The starting design is a 73-residue minibinder against the universal stress protein UspA from Micrococcaceae, whose sequence here may be just one domain.

Target: MPQLCKNKKRRATTAHPSAQGGSMVARPIILGVPDRVDAHVLATAAELAAKLRTTLLCVHVDATRYQLEELDDGSVRSAPLDPDSGEESLQDFPAELLQQIRAQLAGLDLHWQTQARAGGAGAQLAQLAVAHDAALIVLGVRQRSVANRIREVLNGSVALHLAHRQCYPVLLVPPPASPRAE

Starting binder: HRVEKARFKSLTLEYIPDINMIIVFNKDGNKLGWIIIYGDAVAFPFKDVSEEDKKVIEELIESIFEELRRRRQ

Here is the predicted structure of the unmutated complex.
């Protein structure tokens, strides 16, 4: 029987012995969420996480701030890019966004979490994918932005490969088809 | 699994319908990456892609999105 807890032994701290059974890899789905998340994008990511029997990790990256340090619980301290616009603090997950996600995922048989980060969205999502050994990164794309997002993802694949010989797939979810173009 | 071959401009494609995957090769036969289709969504990790091939891959993926959108009406 292959064993169990995935990366815990890397730090040689506490190994959590799995019961015996499957070497279930808890490879989360990482969903990058903007200030307002499209319901279709969230539903797609949630469906995948449920089908893979893993956690949906919803990540918001605040581009108006930069990270100072990451704490042991995965939270981060950040500071505003404009030093006159605020102070160092723990990065908060936007409250309205959390309410949106909570309302849509209510009642689903799904494990999900939120994480708040700061800085460049691409870099932060890539870092989290490496840290969690993610199965997939999910991002929404607007109809008019499809070409630009494809280009960003292709360029990001090079950067992620250079960071470490790793490729984490990025799933782009377009907006739902409109009943009519009006 | 069944494999269907096709071309898209300078690229050679191998489609595996059972898992909805397209493997993408350049004109020299080197694998550039893969594309997976999930409903209306598309995943596509690529690495070591020339600027010329990158433009063709962008066109390919855009055409896949357009076909998926068309099928949903």
């Amino acid at each position: 029987m292959p064993q169990l807890c995935k990366n815990k032994k890397r730090r040689a701290t506490t190994a959590h012995p799995s019961a015996q059974g499957g070497s279930m890899v808890a490879r989360p789905i990482i969903l990058g969420v903007p200030d307002r998340v499209d319901a279709h994008v969230l539903a797609t990511a949630a469906e995948l996480a449920a089908k893979l029997r893993t956690t949906l990790l919803c990540v918001h990256v605040d581009a108006t701030r930069y990270q100072l340090e990451e704490l042991d619980d995965g939270s981060v301290r950040s500071a505003p890019l404009d030093p006159d616009s605020g102070e160092e603090s723990l990065q908060d997950f936007p409250a309205e966004l959390l309410q949106q996600i909570r309302a849509q995922l209510a009642g689903l048989d799904l494990h999900w979490q939120t994480q708040a980060r700061a800085g460049g969205a691409g870099a932060q999502l890539a870092q989290l994918a490496v840290a969690h050994d993610a199965a997939l990164i999910v991002l929404g794309v607007r109809q008019r932005s499809v070409a630009n997002r494809i280009r960003e993802v292709l360029n990001g694949s090079v950067a992620l490969h250079l960071a470490h010989r790793q490729c984490y797939p990025v799933l782009l979810v377009p907006p739902p088809a409109s009943p009519r173009a009006e | 699994h069944r494999v269907e071959k096709a071309r898209f401009k300078s690229l050679t494609l191998e489609y595996i319908p059972d898992i909805n995957m397209i493997i993408v090769f350049n004109k020299d036969g080197n694998k550039l990456g893969w594309i997976i289709i999930y409903g209306d969504a598309v995943a596509f990790p690529f690495k070591d892609v020339s600027e010329e091939d990158k433009k063709v891959i962008e066109e390919l993926i855009e055409s896949i999105f357009e076909e998926l959108r068309r099928r949903r009406q």

The binder's fifth strand runs alongside target P169 to V173, with binder V42 hydrogen bonding to target L172, backbone to backbone. Its helix covers a largely hydrophobic patch around target I150 and L154, while binder Y38 and D40 reach another target helix. All structures and binding effects here are computational predictions, with no experimental measurement behind them.

## Mutant 1: A41P, A43L, F44L

On the binder's fifth strand, A41 touches target L171 and V173, A43 touches L171, and F44 nestles among I150, V153, L154 and L172. Predicted binding is sharply reduced, and no reliable pose emerges. Proline may disrupt the strand, and leucine cannot fill the space of an aromatic ring, but these effects are inseparable here.

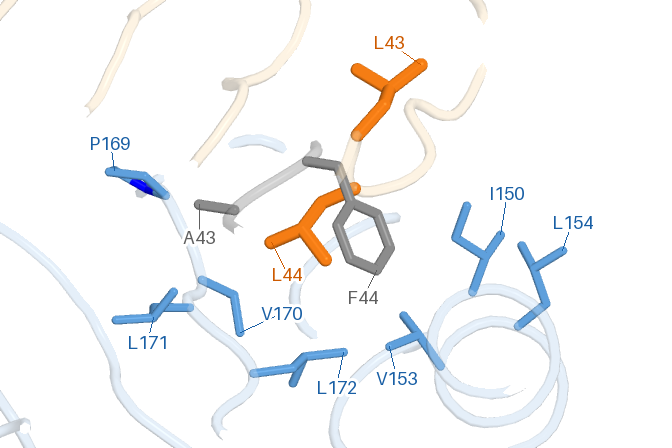
F44L and A43L near target I150, L154 and L171, with old side chains gray, new ones orange and target residues blue. Only one of the repeated predictions is pictured each time, with dashes for its possible hydrogen bonds; a bond that most other predictions lack is treated as absent in the text.

## Mutant 2: D40R, E66P

Binder loop residue D40 hydrogen bonds to target H40 and touches P174; helical E66 has no lasting contact. The pair is predicted to be very damaging, leaving the pose uncertain. Arginine reverses the charge beside the histidine, and proline could bend the helix.

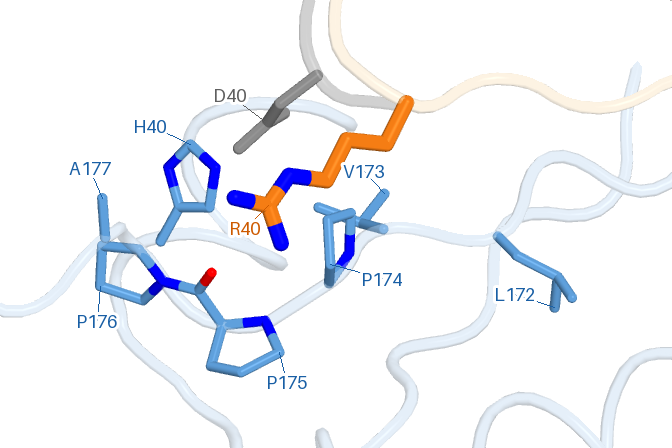
D40R near target H40 and P174, with the mutant overlaid on the earlier pose.

## Mutant 3: A41W, F44I

These substitutions replace the binder's alanine against target L171 and V173 and its ring beside I150 and L154. The mutant comes out far behind in the prediction, without a dependable pose. Tryptophan may crowd one site while isoleucine underfills the other.

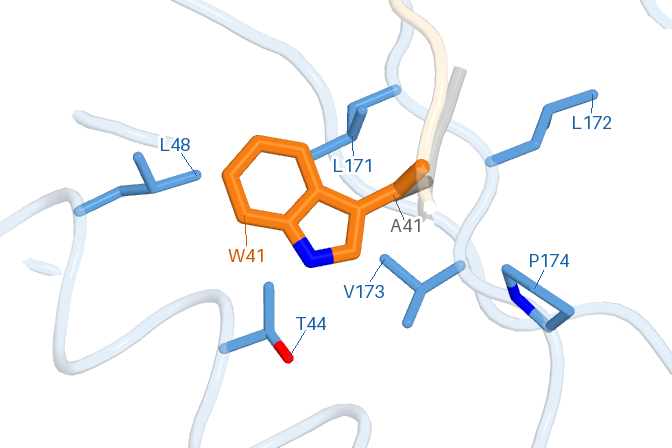
A41W near target L171 and V173.

## Mutant 4: F44N, R69N

Binder F44 sits in the hydrophobic patch, while helical R69 only grazes target Q143. Predicted binding drops steeply, and the binder cannot be placed reliably. F44N is the likelier cause, since a small polar amide poorly suits those greasy neighbours.

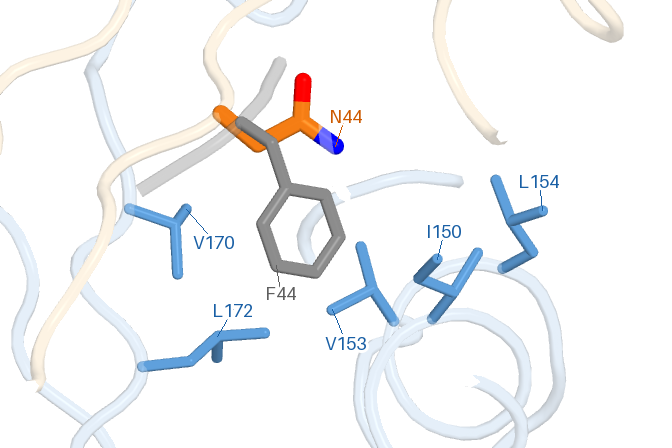
F44N among target I150, V153, L154 and L172.

## Mutant 5: F46H, F65T, R69E

Strand residue F46 touches target L154 and hydrogen bonds through its backbone to S157. On the binder helix, F65 spans target V146, I150, L172 and P174, and R69 brushes Q143. The combination is predicted to be highly damaging, with no convincing pose. Trading both phenylalanines for more polar residues probably sacrifices hydrophobic burial.

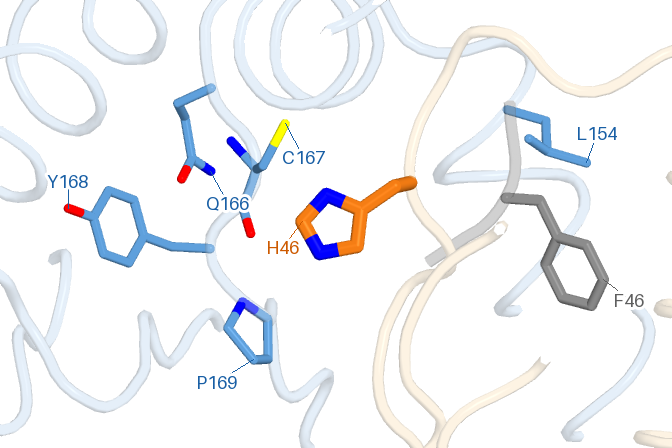
F46H near target L154 and P169.

## Mutant 6: D40S, K54D, E58P

Binder D40 hydrogen bonds to target H40. In the helix, K54 touches target L154 and hydrogen bonds to N155, while E58 touches I150 and L154 and forms a salt bridge with R151. The prediction puts this mutant far behind.

S40 scarcely reaches H40 or P174. D54 takes over the R151 salt bridge, P58 still touches I150 and L154, and binder F44 gains a backbone hydrogen bond to target V170. The new bonds apparently cannot offset the lost ones or a proline within the helix.

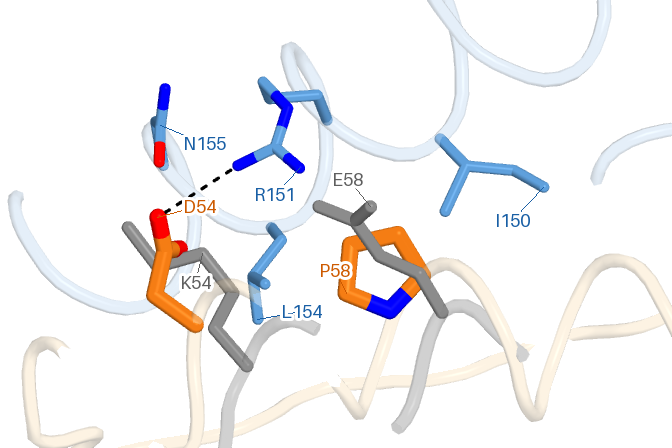
E58P and K54D near target I150, R151, L154 and N155.

## Mutant 7: A43Y, Q73T

Binder A43 rests on target L171, and terminal Q73 makes no consistent contact. Predicted binding is greatly reduced, with the pose unresolved. Tyrosine's bulk is the main suspect, as it could push the paired strands apart.

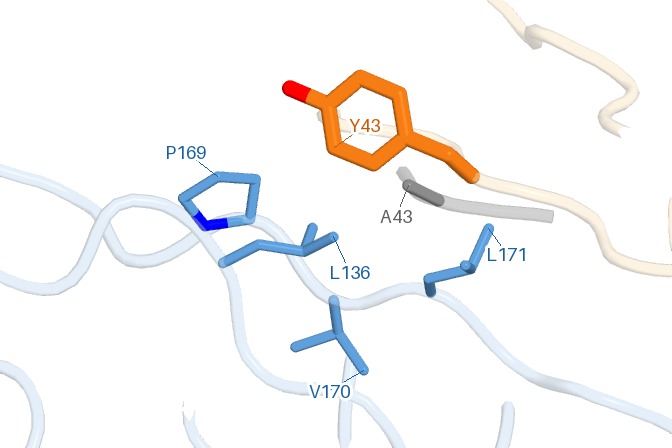
A43Y near target L136, P169 and L171.

## Mutant 8: Y38H, E58Q, I61P

Y38, on the binder's fourth strand, lies against target T44 and L48 and hydrogen bonds to E47 and K51. Helical E58 pairs with target R151, and I61 touches I150. Together the substitutions are predicted to be severely damaging, and no trustworthy pose results. Histidine's shorter reach, the neutralized charge and a mid-helix proline could each contribute.

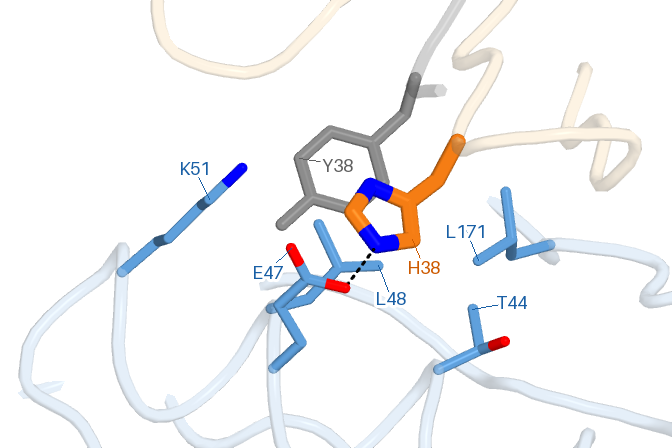
Y38H near target T44, E47, L48 and K51.

## Mutant 9: V42G, A43E

Binder V42 pairs its backbone with target L172, and A43 touches L171. This mutant falls far behind in the prediction and has no settled pose. Glycine probably loosens the strand, while glutamate brings charge to a hydrophobic surface.

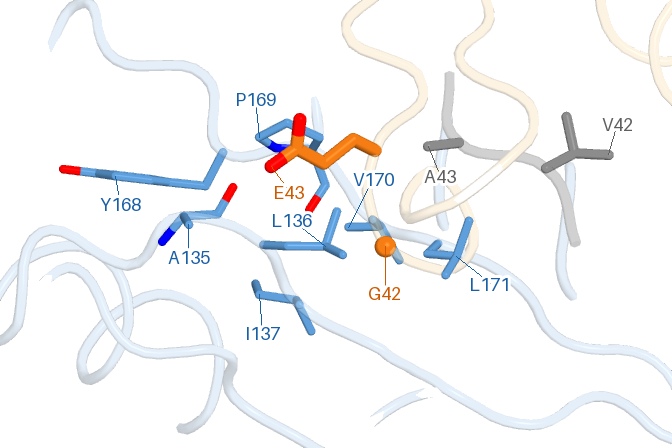
A43E and V42G near target L136 and L171, with the mutant overlaid on the earlier pose.

## Mutant 10: E14D, R69K

E14, on the binder's second strand, has no persistent target contact, and R69 skims target Q143. Predicted binding is improved, making this the new incumbent.

D14 stays off the interface and K69 still only skims Q143. Binder F44 gains the backbone bond to target V170, which may extend the strand pairing, although mutant 6 has it too. The substituted residues' own contacts do not explain the gain.

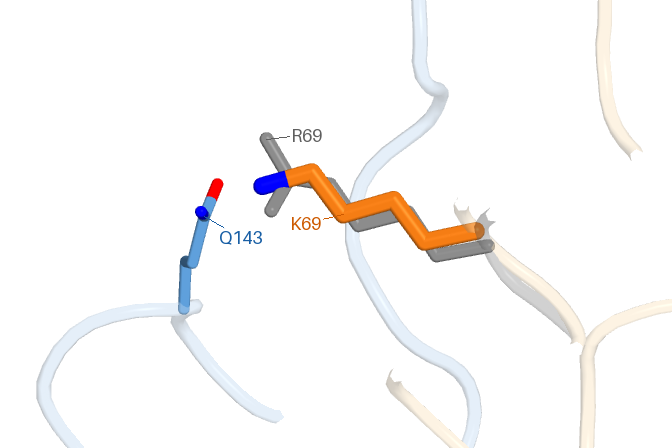
R69K beside target Q143.

## Mutant 11: D40F, A41L

In the incumbent, D40 contacts target H40 and P174, and A41 meets L171 and V173. Predicted binding is heavily reduced, and the pose becomes unreliable. Phenylalanine cannot reproduce the aspartate's hydrogen bond, and the extra bulk may crowd this end of the strand.

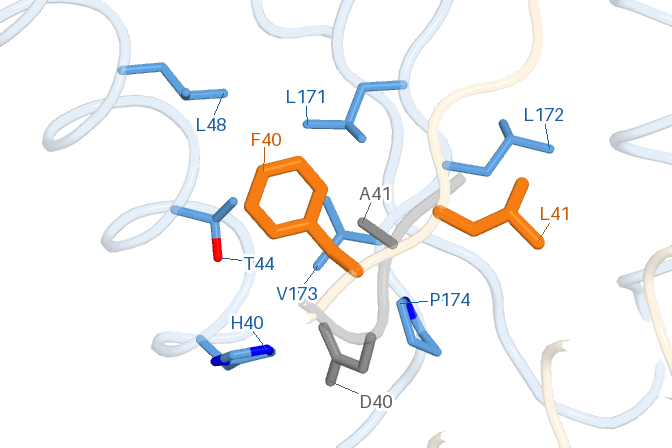
D40F and A41L near target H40, L171, V173 and P174.

## Mutant 12: P45V, V49A, E62L

Binder strand residue P45 now only grazes target C167 and P169, loop residue V49 has no stable contact, and helical E62 touches A147. The set is predicted to be strongly advantageous and becomes the incumbent, retaining D14 and K69.

V45 sits against target C167, Y168 and P169, and L62 covers V146, A147 and I150; A49 stays clear. Valine suits a strand better than proline, and leucine suits this nonpolar patch better than glutamate. Either or both could drive the gain.

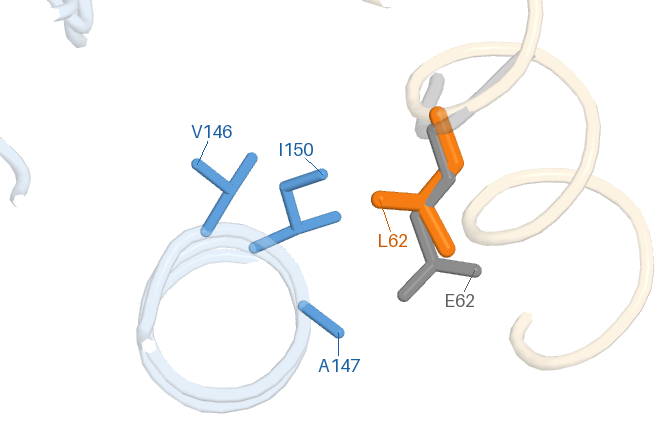
E62L against target V146, A147 and I150.

## Mutant 13: A41L, L62E

Binder A41 touches target L171 and V173, and L62 covers V146, A147 and I150. The mutant comes out behind the incumbent in the prediction.

L41 keeps the alanine's partners, but E62 touches only A147, and binder Y38 loses target T44, E47 and L48. Binder K47, E58 and F65 pick up target H161, A147 and V141, respectively. Leucine evidently can fit at 41, but it may displace Y38 while the reversion at 62 gives up hydrophobic contact.

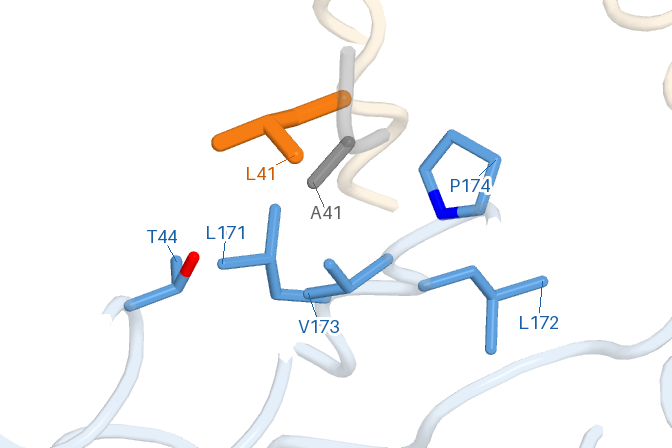
A41L near target T44, L171 and V173.

## Mutant 14: I61V, F65K

On the binder helix, I61 touches target I150, and F65 spans V146, I150, L172 and P174. Predicted binding is reduced.

V61 still reaches I150, but K65 retains only V146, and binder D40 no longer nestles against target H40. Losing the ring's broad nonpolar surface is the likelier cost.

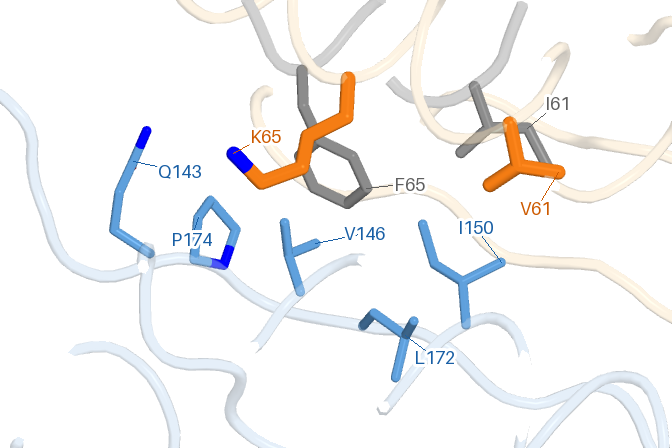
F65K and I61V near target V146, I150, L172 and P174.

## Mutant 15: V42M, I61V

Binder V42 supplies the backbone bond to target L172, and I61 lies against I150. The pair is predicted to be very damaging.

M42 and V61 both keep those contacts, though binder F65 loses target I150. Since mutant 14 shares I61V and suffers less, suspicion falls on methionine, which favors strands less than valine does. The contacts alone hardly explain so large a drop.

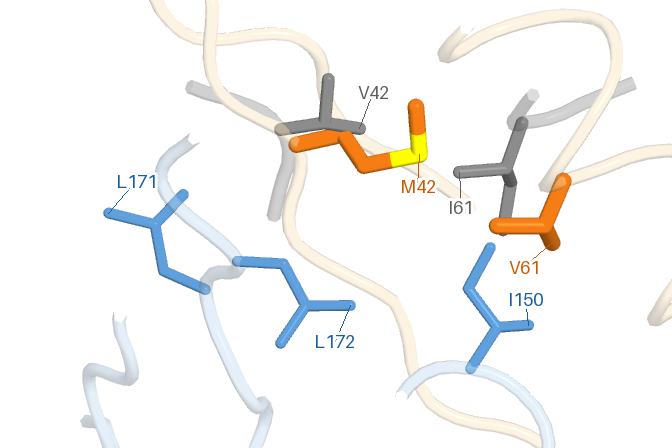
V42M and I61V near target I150, L171 and L172.

## What the target wants

The best design is mutant 12, which carries E14D, P45V, V49A, E62L and R69K. It comes out far ahead of the start in the prediction, with a confidently modelled interface.

Final binder: HRVEKARFKSLTLDYIPDINMIIVFNKDGNKLGWIIIYGDAVAFVFKDASEEDKKVIEELILSIFEELKRRRQ

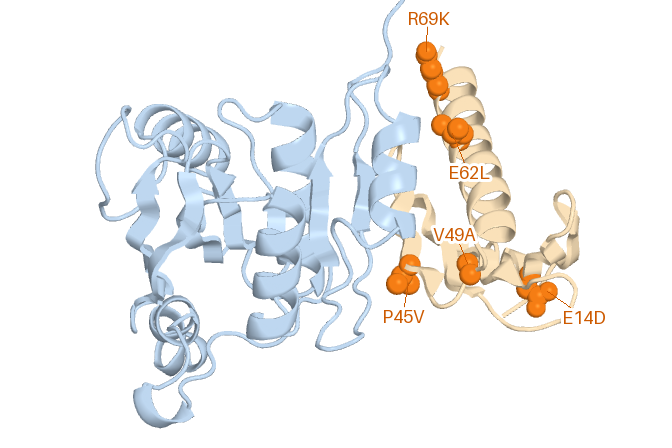
The final complex, with the target pale blue, the binder pale orange and side chains that differ from the start as orange spheres.

The predictions favor a regular binder strand paired with target V170 and L172, with small residues at 41 and 43 and valine at 42 and 45. They also favor hydrophobic cover over target V146 to L154, supplied by aromatic F44, F46 and F65 and aliphatic I57, I61 and L62. Around the rim, keep the binder's polar partners: Y38 for target E47 and K51, D40 for H40, K54 for N155 and E58 for R151.

Avoid proline in the helix or pairing strand, bulky residues facing target L171, and polar or smaller replacements for the phenylalanines. Every mutant combines substitutions, so these preferences for individual positions remain inferences.